Designing a minibinder against a Coriobacterium glomerans helix-turn-helix domain protein

The surface this binder covered on its target, a helix-turn-helix domain protein from Coriobacterium glomerans, took in a short helix, the loop after it and the start of the next helix. It was rich in lysine and arginine, with a small hydrophobic patch and loop backbone available for hydrogen bonding. All structures and binding outcomes here were predicted by computer, not measured.

Target sequence: MRALTSHGLGAQPNIVPTKFSLTFTETLRALMDAKGLRQVDLQSELISKAYLSKLLRGNIKEPTWRRACAMIDALGISLDEFRALQLQGGLPR

Starting minibinder, 88 residues: SLSLAERVRNSTLSILGRLDPGGAEAIRAALYDWADGLEEMVRQNSEDVVAKEFRSFLKENLPGVSDATIDEVVEGFREVVREWLRSQ

Computed backbone of the complex, before any changes:
Amino acid sequence: MRALTSHGLGAQPNIVPTKFSLTFTETLRALMDAKGLRQVDLQSELISKAYLSKLLRGNIKEPTWRRACAMIDALGISLDEFRALQLQGGLPR
Amino acid sequence: SLSLAERVRNSTLSILGRLDPGGAEAIRAALYDWADGLEEMVRQNSEDVVAKEFRSFLKENLPGVSDATIDEVVEGFREVVREWLRSQ
Repeated sequence: MRALTSHGLGAQPNIVPTKFSLTFTETLRALMDAKGLRQVDLQSELISKAYLSKLLRGNIKEPTWRRACAMIDALGISLDEFRALQLQGGLPR
Repeated sequence: SLSLAERVRNSTLSILGRLDPGGAEAIRAALYDWADGLEEMVRQNSEDVVAKEFRSFLKENLPGVSDATIDEVVEGFREVVREWLRSQ
């Protein structure tokens, strides 16, 4: 559980880490490798083969929110788990 | 207004329809598929990078089409992307 603290302006500030160690694609690739998932396992109505190809080639650096959610759902993990891996820079050994 | 994918498909099929009608037929389905995620790619990369990826797609899917025709299709693509970015 992340603790939130407030200094200054009255309303509790949103203290959200803004510095990821991994890109979305790097995190996605690490999870695919760890879980033995292929590109076809991530495909869905929102996530075509062509979209995945662009993402994995680096031609899309940041997916839209809806597409990110669809891919994380296909990985079978929570958004919080994905974000935590992205922040820490990889999967534990 | 038309999506970037629709604009690219219209430009590409129009130019190929004039210059190499068999090529227009041959690429139609692949072009529809390839255009997914194009808006994200265009927003996140330079025009030259995007055009290079499009040229590679064309050459892979139109091996019998002349370089001159490919160049015209790519130039039409660049213009469509520029116009679309200005409309955003």

At the start, binder residues W34 and D36 hydrogen-bonded through their backbones to target K54, and D36 and E40 formed salt bridges with target R67. Binder M41, Q44 and N45 lay along the target loop from N59 to E62, while binder E53 paired with target R57. Each candidate was made from the best design so far, the incumbent, and compared with it.

1. With W34Q, predicted binding was severely compromised. W34, in binder helix 2, had hydrogen-bonded to target K54 through its backbone, and the glutamine candidate had no reliable placement on the target. Glutamine can offer the same backbone bond, so the aromatic ring may have mattered for holding this part of the binder in shape.

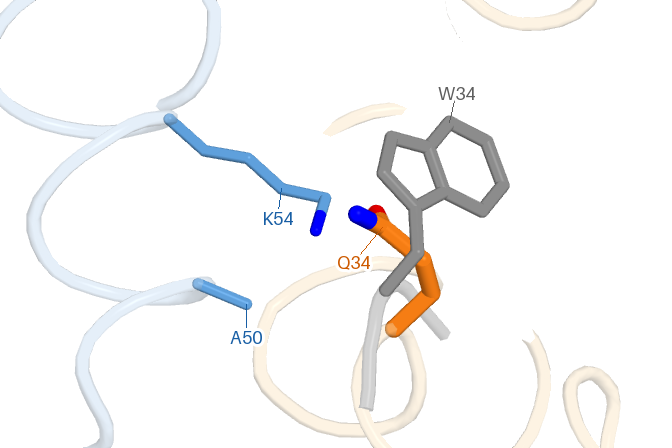
W34Q overlaid on the earlier pose near target A50 and K54, with the old side chain gray, the new one orange and target residues blue. Each close-up shows one of several predicted models, with close polar atoms joined by dashes; the text counts only contacts that most of the models share.

2. As for E53N, it sharply weakened predicted affinity. E53, in binder helix 4, had made a salt bridge with target R57 and both hydrogen-bonded to and rested against target N59. No convincing complex emerged with asparagine, which is shorter and uncharged, and either difference could have been responsible.

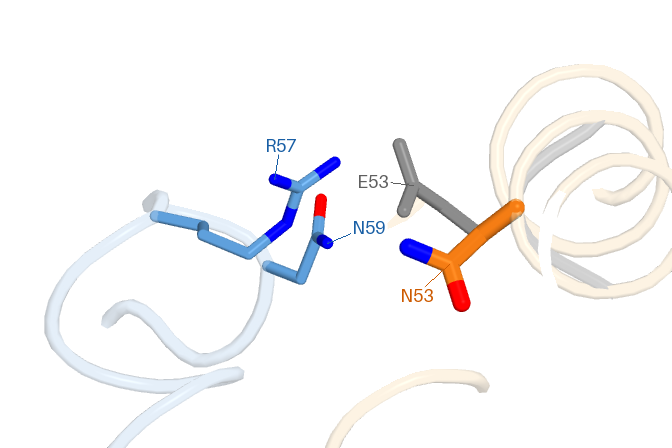
E53N overlaid on the earlier pose, with target R57 and N59.

3. Relative to the incumbent, W34Y seemed to favor complex formation in the model. Tyrosine kept the backbone hydrogen bond to target K54 and also packed against that lysine, while binder E40 gained a hydrogen bond to the backbone of target T64. Alongside the glutamine result, this suggested a preference for an aromatic ring, with tyrosine fitting the lysine better. W34Y was carried forward.

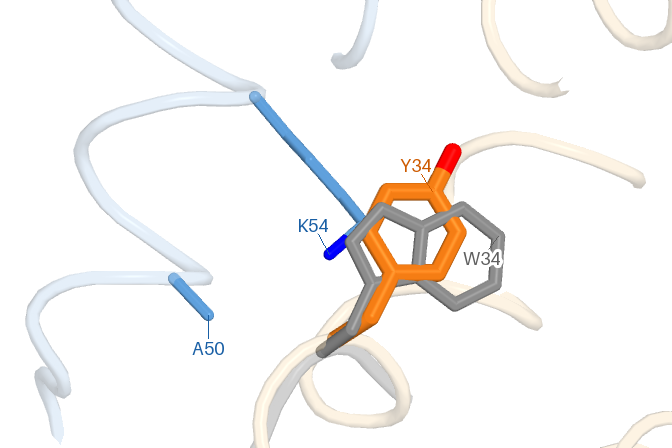
W34Y with target A50 and K54.

4. With G37L included, the binder was expected to fall far short of the incumbent. G37 sat in the binder loop before helix 3, grazing target Y51, K54, I60 and R67. The leucine candidate could not be placed with confidence, probably because such a close approach left no room for a bulky side chain.

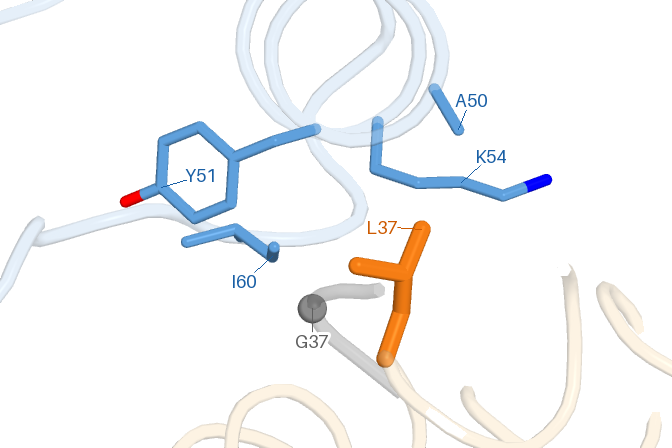
G37L with target A50, Y51, K54 and I60.

5. Once Q44Y was made, the modelled interaction was badly undermined. Q44, in binder helix 3, had leaned on target I60, hydrogen-bonded to the backbone of target K61 and E62, and bonded to K61 through its own backbone. Tyrosine gave no dependable bound structure. An amide can both donate and accept hydrogen bonds along exposed backbone, in a geometry that a large ring probably could not copy.

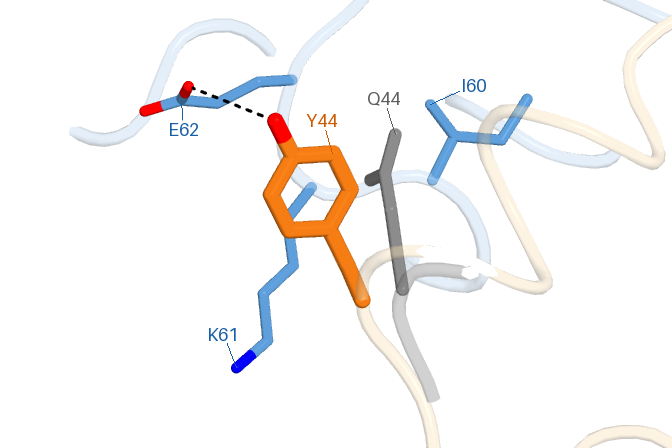
Q44Y with target I60, K61 and E62.

6. When D33P and E60D were made together, computed binding suffered greatly. Binder D33, in helix 2, had only brushed target A50, as binder E60, in helix 4, had brushed target R57. Those faint contacts did not explain why the complex became uncertain. Proline may have distorted helix 2, but neither change was tested alone.

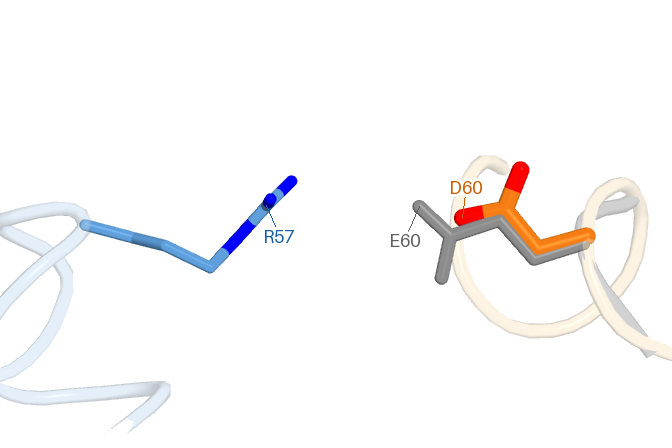
E60D overlaid on the earlier pose, with target R57.

7. The pair M41Q and N45P greatly lowered predicted affinity. M41, in binder helix 3, had nestled against target K54 and N59. N45, in the following loop, had hydrogen-bonded to target K61 and the backbone of N59. No clear binding mode remained. Either a polar group at a packing position or proline's rigidity and lack of polar side-chain atoms could have done the damage.

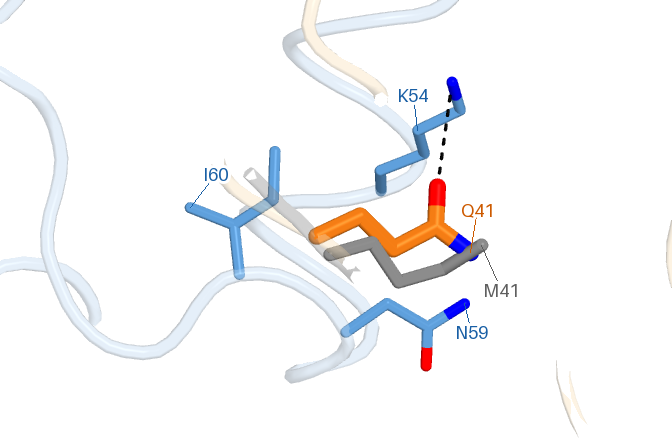
M41Q with target K54, N59 and I60.

8. Compared with the incumbent, E53D was predicted to favor the complex. Aspartate retained the salt bridge with target R57 and the hydrogen bond to target N59, although the packing against N59 went. Since the similarly sized asparagine had fared so poorly, charge looked like the key property, and the shorter acid may have supplied it with less flexibility to give up. E53D joined W34Y in the incumbent.

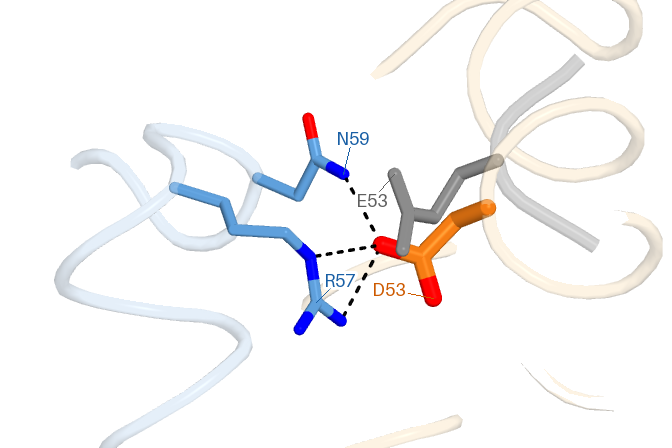
E53D with target R57 and N59.

9. As long as it carried D53R, the binder was expected to trail the incumbent by a wide margin. Aspartate's bonds to target R57 and N59 gave way to an uncertain placement. Reversing the charge would put arginine opposite arginine, so attraction had probably turned into repulsion.

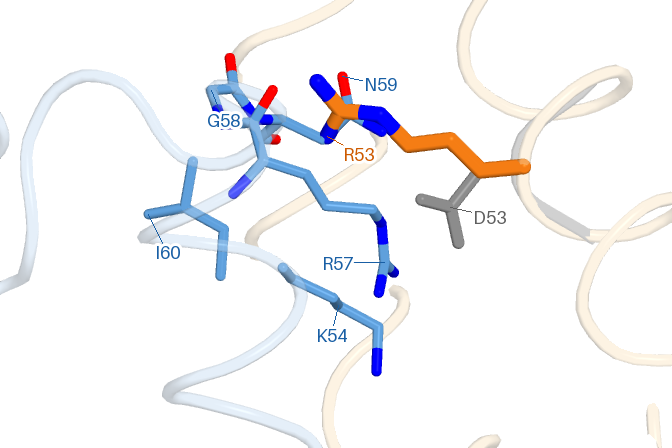
D53R overlaid on the earlier pose, with target K54, R57, G58, N59 and I60.

10. After D33N, the predicted interaction stayed about as it was in the incumbent. Asparagine skimmed target A50 just as aspartate had, and binder D36 lost its packing against target S48 at no evident cost. The charge at binder position 33 therefore seemed dispensable, but the incumbent kept D33.

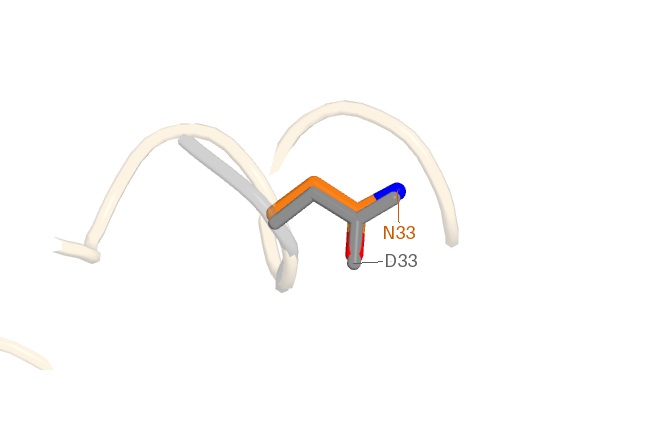
D33N, with no target residue close enough to be drawn.

11. With Q44R in place, binding was predicted to be heavily impaired. Glutamine had fitted against target I60 and the backbone of K61 and E62, whereas arginine yielded no trustworthy complex. Its longer side chain donates hydrogen bonds without accepting them and would bring positive charge near target K61. As with tyrosine, a poor match to the loop seemed likely.

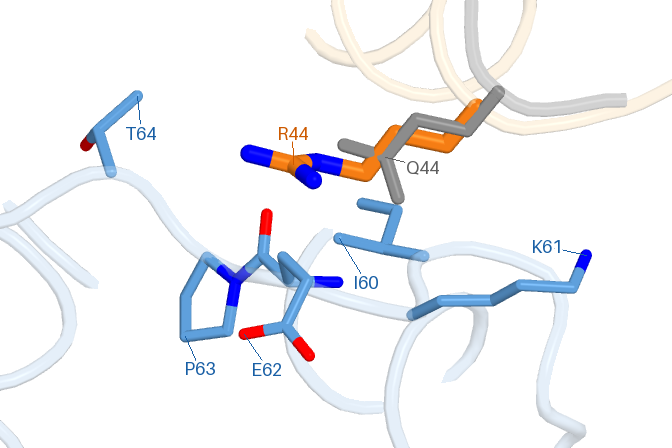
Q44R overlaid on the earlier pose, with target I60, K61, E62, P63 and T64.

12. In the case of N45W, computed affinity fell steeply. The binder's asparagine had hydrogen-bonded to target K61 and the backbone of N59, and with tryptophan the binding mode was unresolved. The indole was probably too large for this spot and unable to reproduce the small amide's bonding.

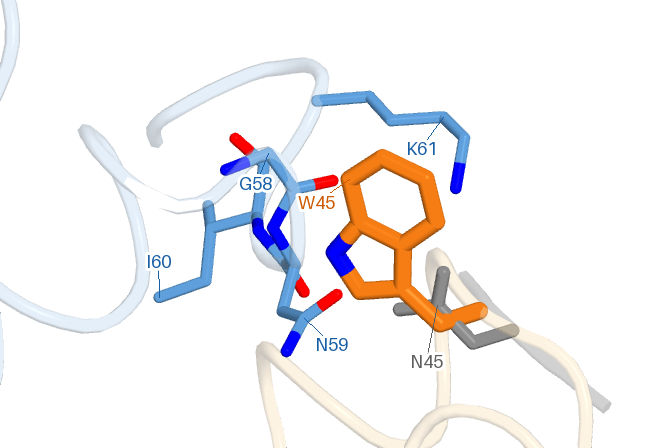
N45W overlaid on the earlier pose, with target G58, N59, I60 and K61.

13. Against the incumbent, E40F with M41L appeared to strongly disfavor the modelled complex. E40, in binder helix 3, had formed a salt bridge with target R67, hydrogen-bonded to Y51 and the backbone of T64, and packed against Y51, I60 and T64. The candidate found no secure position. Phenylalanine cannot supply those polar bonds, but branched leucine may also have upset the packing on target K54 and N59, so the blame could not be divided.

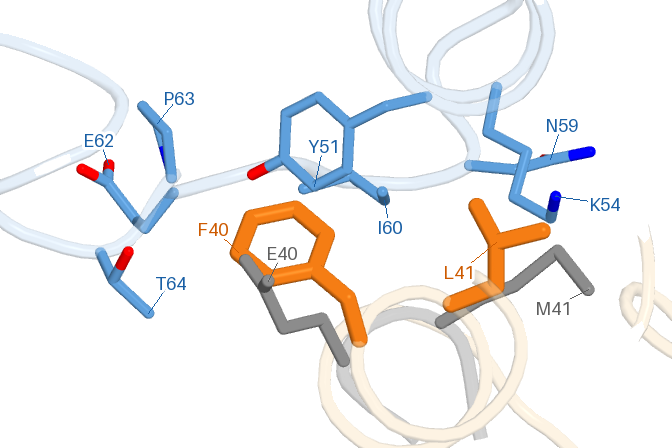
E40F and M41L overlaid on the earlier pose, with target Y51, K54, N59, I60, E62, P63 and T64.

14. With both L38E and M41Y, the binder was expected to underperform the incumbent badly. L38, in binder helix 3, had made only glancing contact with target K54, while M41 had lain against K54 and N59. No reliable arrangement replaced these contacts. Tyrosine may have crowded the interface, or glutamate may have disturbed the binder's own hydrophobic packing.

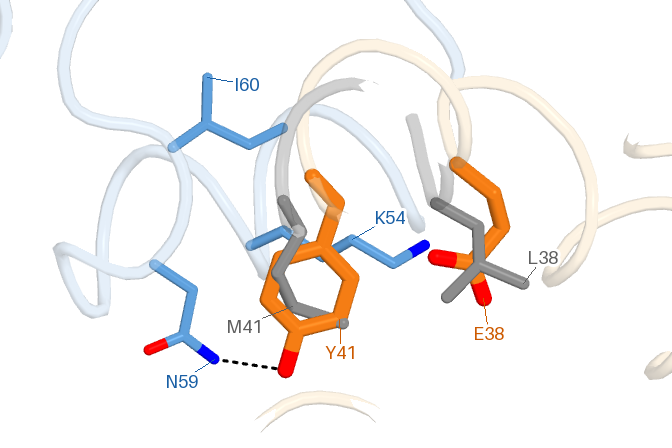
L38E and M41Y with target K54, N59 and I60.

15. Once D33I was introduced, the computed interaction was much weaker. The binder no longer had a well-defined place on the target, which aspartate's marginal contact with target A50 did not explain. With asparagine tolerated and the proline-containing candidate poor, binder position 33 may have needed a small polar residue suited to the local backbone shape.

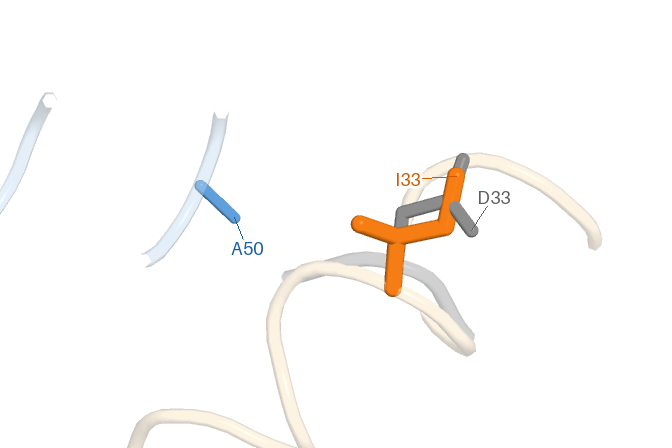
D33I overlaid on the earlier pose, with target A50.

16. When D53Q was made, predicted binding was severely compromised. Aspartate had engaged target R57 and N59, but glutamine produced no credible complex. It can hydrogen-bond but cannot form a salt bridge. Both neutral amides had now done far worse than the acids they replaced, strengthening the case for a negative charge here.

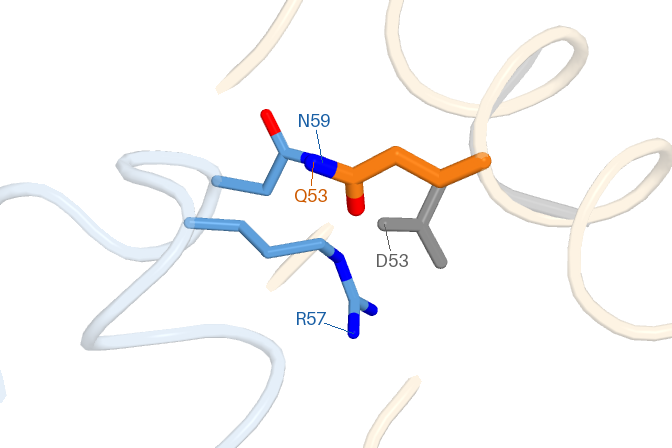
D53Q overlaid on the earlier pose, with target R57 and N59.

17. As for Q44E, it greatly reduced predicted affinity. Glutamate still packed against target I60 and hydrogen-bonded to the backbone of K61 and E62. It gained packing on K61 but lost the bond from its own backbone to that residue. These modest shifts hardly explained so large a drop. A charge held against the loop backbone, near acidic target E62, may have been costly.

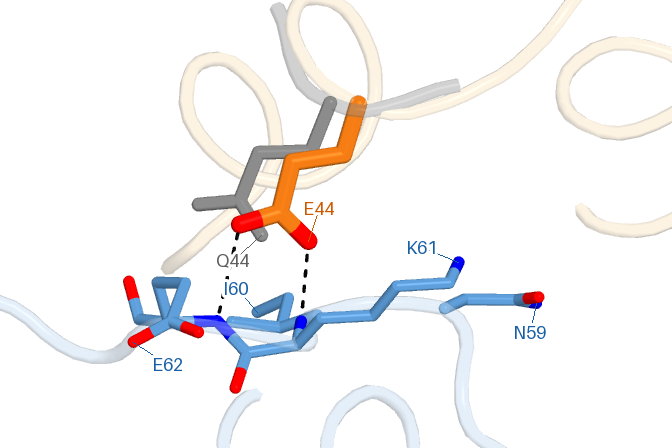
Q44E with target N59, I60, K61 and E62.

18. Relative to the incumbent, M41E with T69V was predicted to strongly disfavor complex formation. Binder M41 had rested on target K54 and N59, while T69, in binder helix 5, had no consistent target contact. The candidate's placement was doubtful. Losing methionine's nonpolar packing was a plausible cause, even with a lysine nearby for glutamate, but an effect of T69V on the fold could not be excluded.

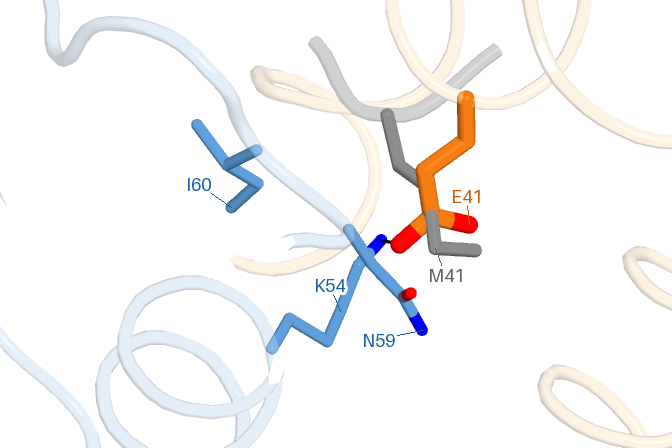
M41E with target K54, N59 and I60.

19. With A35L and R43L included, the binder was expected to outbind the incumbent. Neither position 35, in binder helix 2, nor position 43, in helix 3, made lasting contact with the target before or after, so the contacts offered no explanation. The leucines may have steadied the helices bearing the interface residues, though their separate contributions were unknown. Both were kept.

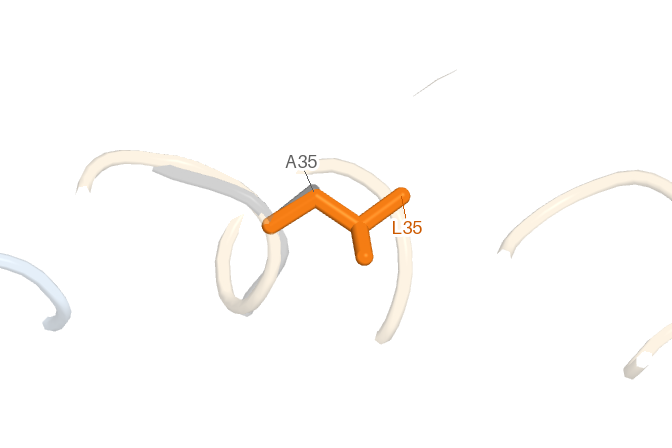
A35L, with no target residue close enough to be drawn.

The best design overall combined W34Y, A35L, R43L and E53D. Its predicted binding was far better than that of the starting design, and its interface was modelled with confidence.

Final sequence: SLSLAERVRNSTLSILGRLDPGGAEAIRAALYDYLDGLEEMVLQNSEDVVAKDFRSFLKENLPGVSDATIDEVVEGFREVVREWLRSQ

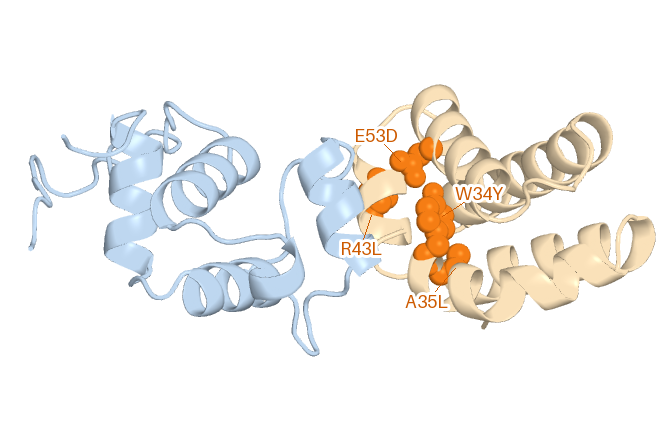
The whole final complex, with the target pale blue, the binder pale orange and side chains that differ from the start as orange spheres.

Overall, the predictions favored a binder that met the target's arginines with well-placed acids. Binder D36 and E40 paired with target R67, with D36 also bonding to S48 and K54, and E40 to Y51 and T64, though neither acid was changed alone. Opposite target R57, binder position 53 called for a negative charge, preferably aspartate. Along the target loop from N59 to E62, the favored side chains were neutral amides, Q44 and N45. Target K54 was best served by tyrosine at binder position 34 and apparently by flexible, nonpolar methionine at 41, although the latter was only ever changed alongside another residue.

Around those contacts, the predictions favored glycine at binder position 37, aspartate or asparagine at 33, and the leucine pair at 35 and 43. They argued against bulk at 37 or 45, a neutral or positive residue at 53, losing the ring at 34, isoleucine at 33, and a ring or either charge at 44, where even this basic surface did not reward an extra acid.